Scientist: How does a small helical binder hold on to a surface of mostly greasy helix faces, with charged side chains scattered around them? That is the problem posed by our target, a DUF86 domain-containing protein from Bacillota.

Target sequence: MELAWIIEHGLQLSIQVVLDIGTHILAEEGIIVDEYSNIFGELAELGVLPEKFARDISGMSGFRNILVHEYGKVDMEKVADIMNHHLNDFRQYARYIVKYLGWSF

Starting 69-residue binder: NNIDVNNPEEAAEYAKKVVKKGKISKKEKKELLELIAYYIPEAKYMDSIEEEVAMIAELLKLMKEIIKL

A model of the two together, with the target as the first chain:
Amino acid sequence: MELAWIIEHGLQLSIQVVLDIGTHILAEEGIIVDEYSNIFGELAELGVLPEKFARDISGMSGFRNILVHEYGKVDMEKVADIMNHHLNDFRQYARYIVKYLGWSF
Amino acid sequence: NNIDVNNPEEAAEYAKKVVKKGKISKKEKKELLELIAYYIPEAKYMDSIEEEVAMIAELLKLMKEIIKL
């Protein structure tokens, strides 16, 4: 398996999990979103994410769609862009989620 | 923290054991989520970018599972 495919699978899983966590939190608060693109804005309105951070990561759902829907080929430029600029976004997202859930307990 | 874990891989293994038990106290849930959040940034010190991405994905998946407990 090529290195790019291994990285791409890890990124796709990470993006999907981020979206799933957001949807779960919104559902627990009685908010149902009909589009993935709305998840981060709704999390910001709840105070789960800072507004600037939510805007900065708002394109994350689009990365998943691009990687999934391209004719079985990995877009190497998109993979490299995510690795160079967005890995920290996953780390920061996890920190905000735990902070919110810790406060809610 | 109160858990004898020293790296992201050990954190993931511990979290998997707790998830298999299926039910945990509010205190245990909070502590486990804090542990995961602590070790996600530590994945950047893995030997390769492939290992970093895989570890981030695994820890996020475990966080999702624990939130639902």

Colleague: The binder meets that surface with its second and third helices. Every structure and outcome here is computed by a prediction model, so real binding may differ. Each design is compared with the parent, the best one so far.

Scientist: What does K29I+L33D+E52N do to the starting binder?

Colleague: It is predicted to be strongly deleterious. In the parent, K29 and L33 of helix 2 lie against target F105, L33 also meets target V98, and E52 of helix 3 forms a salt bridge with target R91. The variant has no reliable placement. A charge on a greasy patch and a lost ion pair are both plausible costs, but their effects can't be separated.

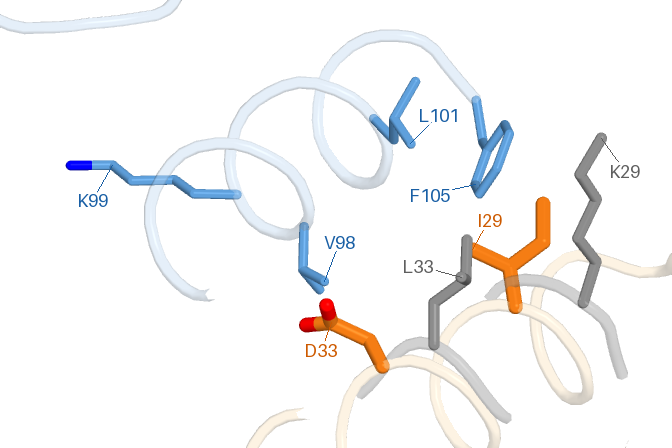
L33D and K29I laid onto the parent's pose near target V98, L101 and F105, with old side chains gray, new ones orange and target residues blue. Here and below, any dashes link polar atoms that lie close in one sampled model; some don't hold up in repeat predictions, and the text doesn't count them.

Scientist: And K29F alone?

Colleague: Computed binding drops sharply. A ring might seem a natural partner for target F105, which the lysine touches, yet the model can no longer dock the binder with confidence. The contacts don't reveal why.

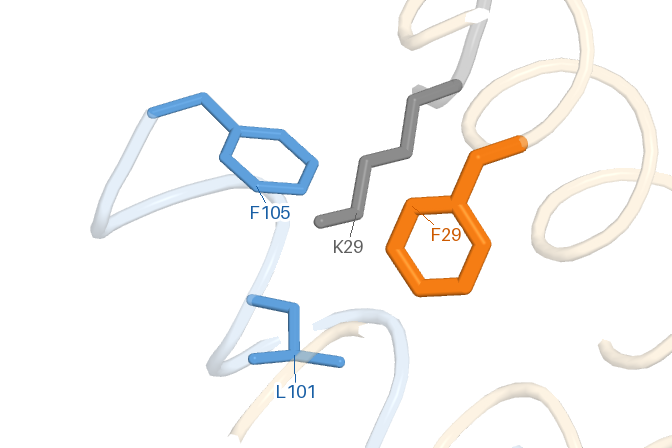
K29F laid onto the parent's pose beside target L101 and F105.

Scientist: What about P41G+K44Q+E50L?

Colleague: The modelled interaction gets much stronger, and this becomes the parent. In helix 2, Q44 settles against target R91, which the lysine only grazed, while position 41 stays peripheral. In helix 3, L50 meets target L3 and I6 as the glutamate did. Binder E34 also gains contact with target V98. Removing a positive charge near an arginine, or a proline from a helix, could help, but this design singles out no mutation.

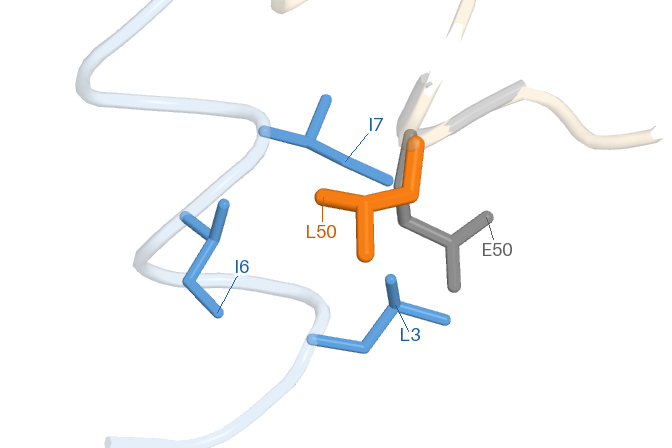
E50L with target L3, I6 and I7.

Scientist: How does I67A fare, near the end of helix 3?

Colleague: It is a far poorer predicted binder. The isoleucine spans target I21 and L101, and with alanine no dependable complex emerges. A methyl group is probably too short to bridge those hydrophobic residues.

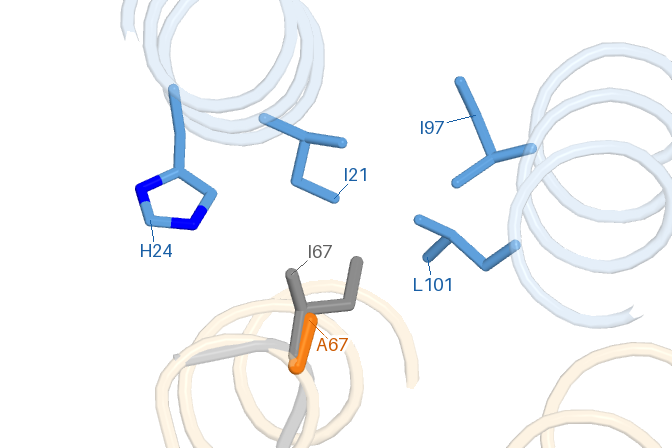
I67A laid onto the parent's pose among target I21, H24, I97 and L101.

Scientist: What happens with A37Y in helix 2?

Colleague: Computed binding goes down. The alanine sits against target A94 and V98, whereas tyrosine keeps A94 and trades V98 for R95. The helices may approach too closely here to house a ring comfortably.

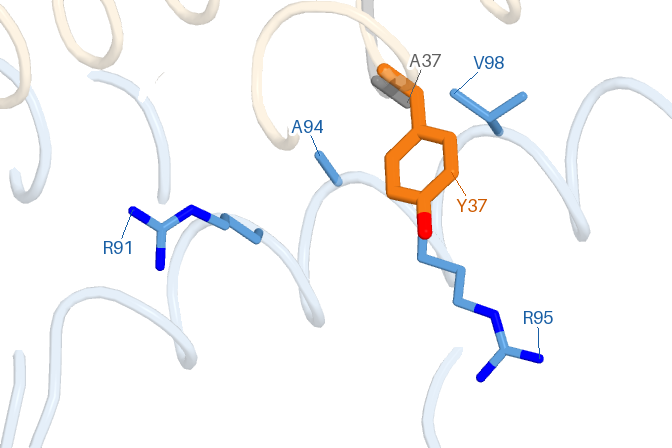
A37Y with target R91, A94, R95 and V98.

Scientist: And L60A, midway along helix 3?

Colleague: That is predicted to be severely damaging. The leucine nestles among target S14, V17 and F90, while the alanine variant's placement is uncertain. Trimming the side chain presumably leaves a hollow in the middle of the interface.

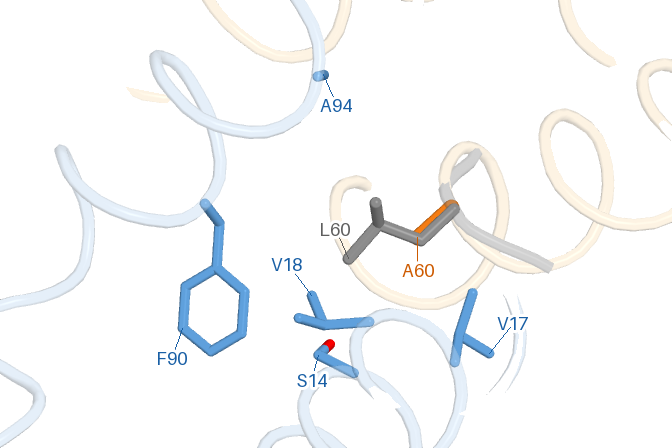
L60A near target S14, V17 and F90.

Scientist: What does L50E do, restoring the original residue?

Colleague: It is predicted to be beneficial and is carried forward. Leucine touches target L3 and I6, and glutamate touches L3 and I7. Perhaps glutamate suits this edge by offering its carbon stem while its charge stays in water. The earlier gain therefore traces to P41G+K44Q, though we can't divide it between them.

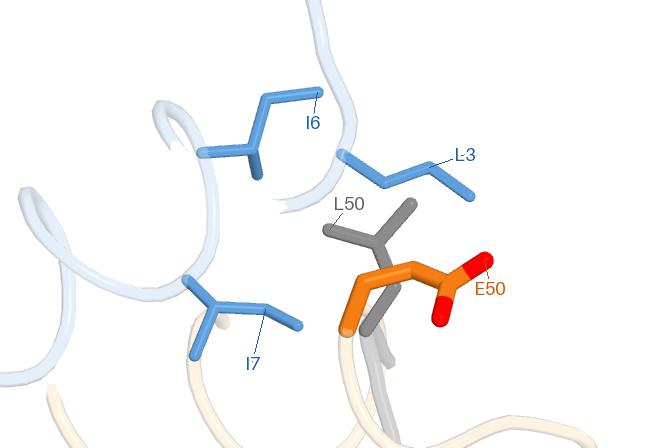
L50E with target L3, I6 and I7.

Scientist: How about M63I in helix 3?

Colleague: The modelled interaction gets weaker. Methionine reaches target I21, A94 and V98, but isoleucine retains only I21, although binder I67 picks up target H24. A long, flexible chain seems to span this gap better than a shorter, branched one.

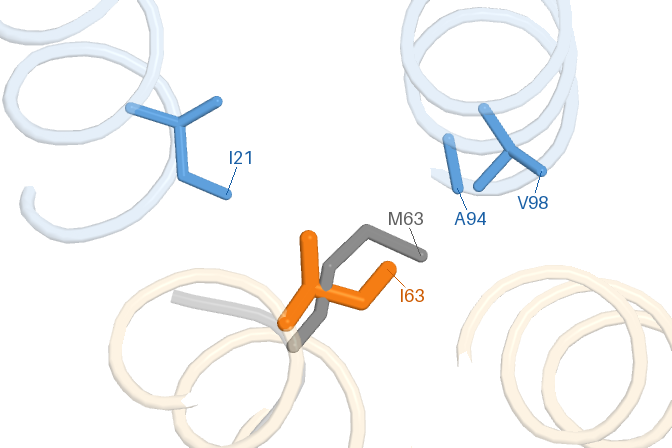
M63I with target I21, A94 and V98.

Scientist: What comes of K29P+K30N+I67V?

Colleague: Computed binding falls steeply, and the model finds no convincing arrangement. In the parent, K29 touches target F105, K30 touches target G102 and F105, and I67 touches target I21 and L101. Proline could disturb helix 2, and the other replacements have less reach, but any of them might be responsible.

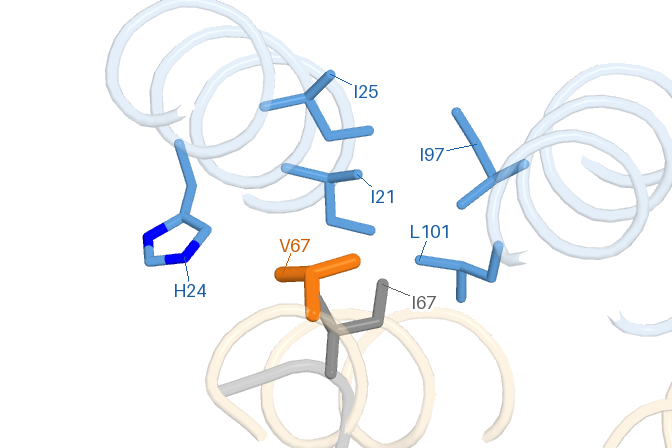
I67V with target I21, H24, I25, I97 and L101.

Scientist: And L33F?

Colleague: It is predicted to be highly deleterious. Phenylalanine keeps the leucine's contacts with target V98 and F105 and adds L101. Elsewhere, binder V53 loses target I7, and binder I67 shifts from target I21 to H24 and I25. The larger ring may push helix 3 out of its seat, so a local gain in contact can mislead.

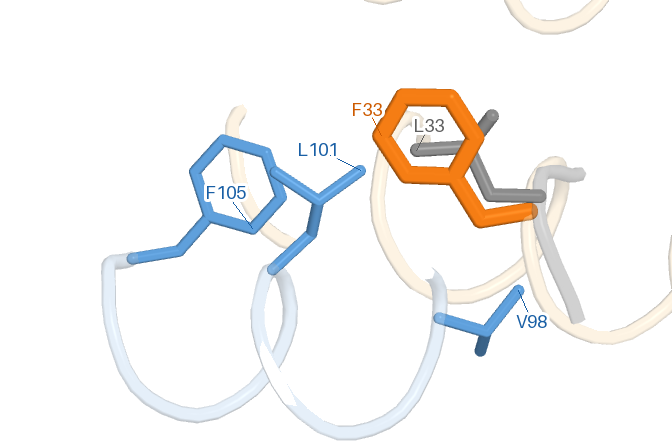
L33F with target V98, L101 and F105.

Scientist: What does K64L do in helix 3?

Colleague: It gives a better predicted binder, which becomes the parent. The lysine lies along target V17, D20 and I21 and forms a salt bridge with D20. Leucine keeps contact with D20 and I21 but gives up that bridge, while binder L33 loses target F105 and binder I67 loses target I21. The contacts alone don't explain the gain. Possibly an exposed ion pair is worth less than a helix-friendly hydrophobic residue beside I21.

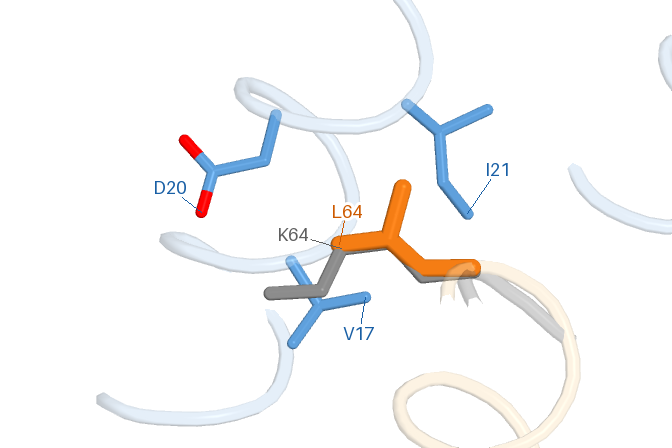
K64L with target V17, D20 and I21.

Scientist: And I67L?

Colleague: That is predicted to be neutral, so the parent keeps isoleucine. Leucine holds target L101 and regains I21, while binder L33 loses target V98. Considering the alanine result, hydrophobic bulk seems to matter more here than where the chain branches.

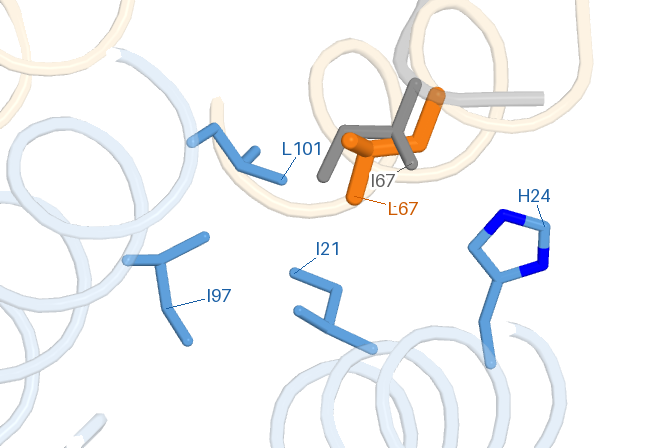
I67L with target I21, H24, I97 and L101.

Scientist: What about I56T, also in helix 3?

Colleague: Computed binding hardly moves, and the mutation isn't kept. Threonine touches target F90 just as isoleucine does, while binder L33 and Q44 gain target F105 and R91, respectively. A smaller, partly polar branched residue apparently suffices.

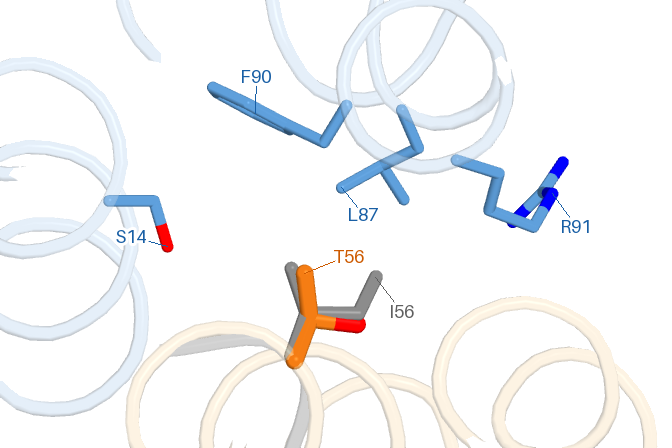
I56T with target S14, L87, F90 and R91.

Scientist: How does A37V compare?

Colleague: It is predicted to be tolerated, with no advantage, so alanine stays. Valine retains target A94 and V98 and adds R95. Binder M63 gains target I97, while binder E34 loses target V98. There seems to be room for modest growth, though not for tyrosine.

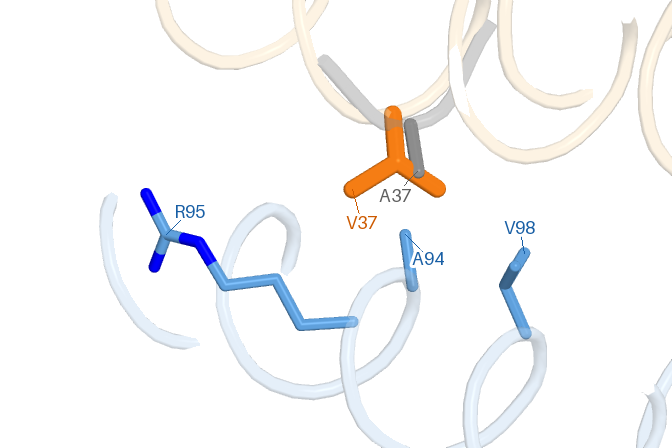
A37V with target A94, R95 and V98.

Scientist: And E50D?

Colleague: The modelled interaction is about as strong as before, and the parent stands. Either acid touches target L3. Binder L33 gains target F105 as binder K30 loses target G102. Both acids do well where leucine does less well, suggesting that polarity counts for more than length.

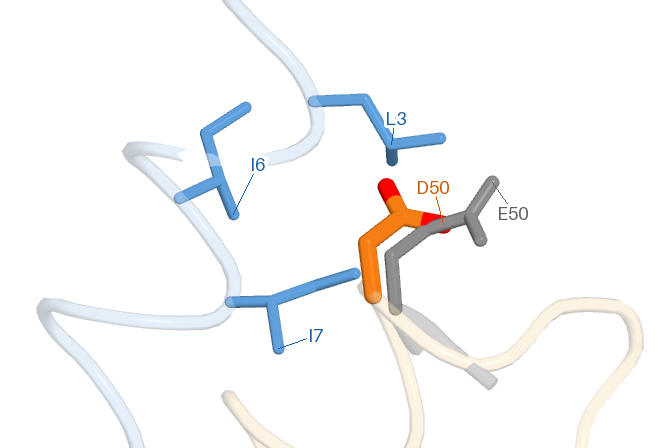
E50D with target L3, I6 and I7.

Scientist: What happens with L33N+L60Y+M63N?

Colleague: The result is a much poorer predicted binder. Tyrosine leaves target S14, keeps V17 and F90, reaches V18, I21, Y93 and A94, and hydrogen-bonds to the backbone of F90 and A94. However, N33 only brushes target V98 and L101, and N63 only skims target I21, where the parent has proper hydrophobic contacts with V98 and I21. Binder I56 also loses target F90, despite gains at binder I40, Q44 and I67. Crowding and lost hydrophobic cover could both contribute.

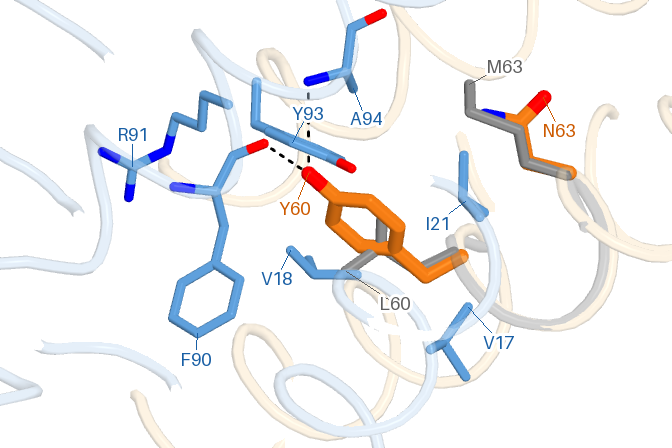
L60Y and M63N with target residues including V17, I21, F90 and A94.

Scientist: And I40L+Q44E+L64Y?

Colleague: Together they are predicted to be neutral and are not adopted. Position 40 exchanges its packing against target R91 for a backbone hydrogen bond to it, and E44, like the glutamine in this parent, only grazes that arginine. Y64 keeps target D20 and I21 and adds H24. Binder M63 moves from target I21 to I97, and binder I67 regains I21. Individual gains and losses could be cancelling.

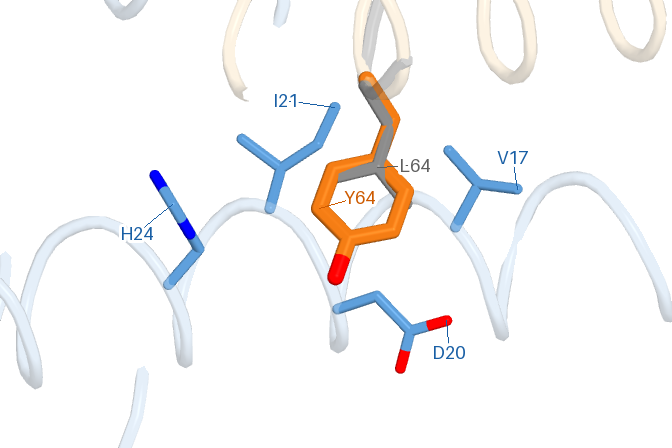
L64Y with target V17, D20, I21 and H24.

Scientist: What about L60W?

Colleague: Computed binding goes down a long way. Tryptophan keeps the leucine's partners, target V17 and F90, drops S14, and extends to V18, I21, Y93 and A94. Binder I67 gains target I21, but binder I56 loses target F90, as in the design with tyrosine at 60. A big ring probably wedges the helices apart, so this pocket seems to penalize excess bulk as well as too little.

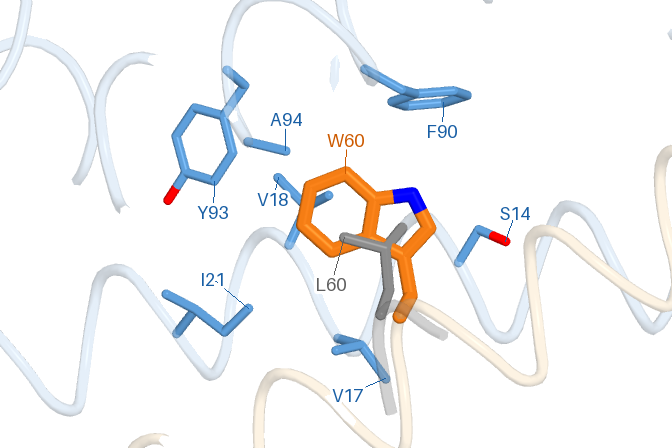
L60W with target residues including S14, V17, F90 and Y93.

Scientist: Which design comes out best overall?

Colleague: The one carrying P41G+K44Q+K64L. It is a far better predicted binder than the start, and its interface is modelled with confidence.

Its sequence: NNIDVNNPEEAAEYAKKVVKKGKISKKEKKELLELIAYYIGEAQYMDSIEEEVAMIAELLKLMLEIIKL

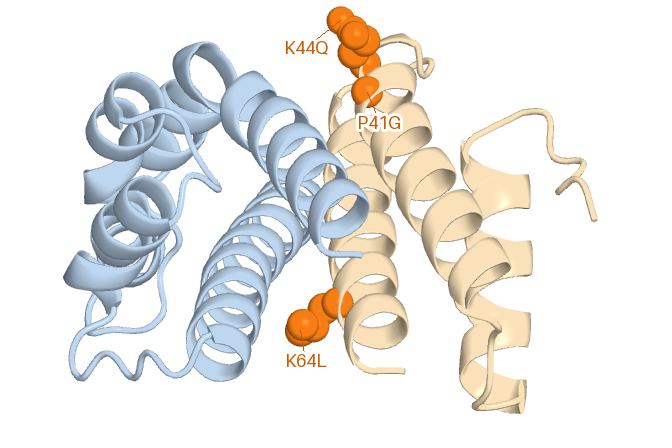
The whole final complex, with the target pale blue, the binder pale orange and side chains that differ from the start as orange spheres.

Scientist: So what does this target want from a binder?

Colleague: The predictions favor a closely fitted aliphatic stripe on binder helix 3. That means leucine at 60 among target S14, V17 and F90, methionine at 63 reaching target I21, A94 and V98, leucine over lysine at 64, and isoleucine or leucine at 67 against target L101. Binder V53 continues the stripe and E52 pairs with target R91, though neither is tested alone. Position 50 does well with an acid, and 56 accepts threonine.

On helix 2, they favor leucine at 33 and a small residue at 37 against target V98, lysine retained at 29, and glycine at 41 together with glutamine at 44 near target R91. They argue against shrinking 60 or 67 to alanine, putting isoleucine at 63, or placing aromatic rings at 29, 33, 37 or 60, even where a ring touches more of the target.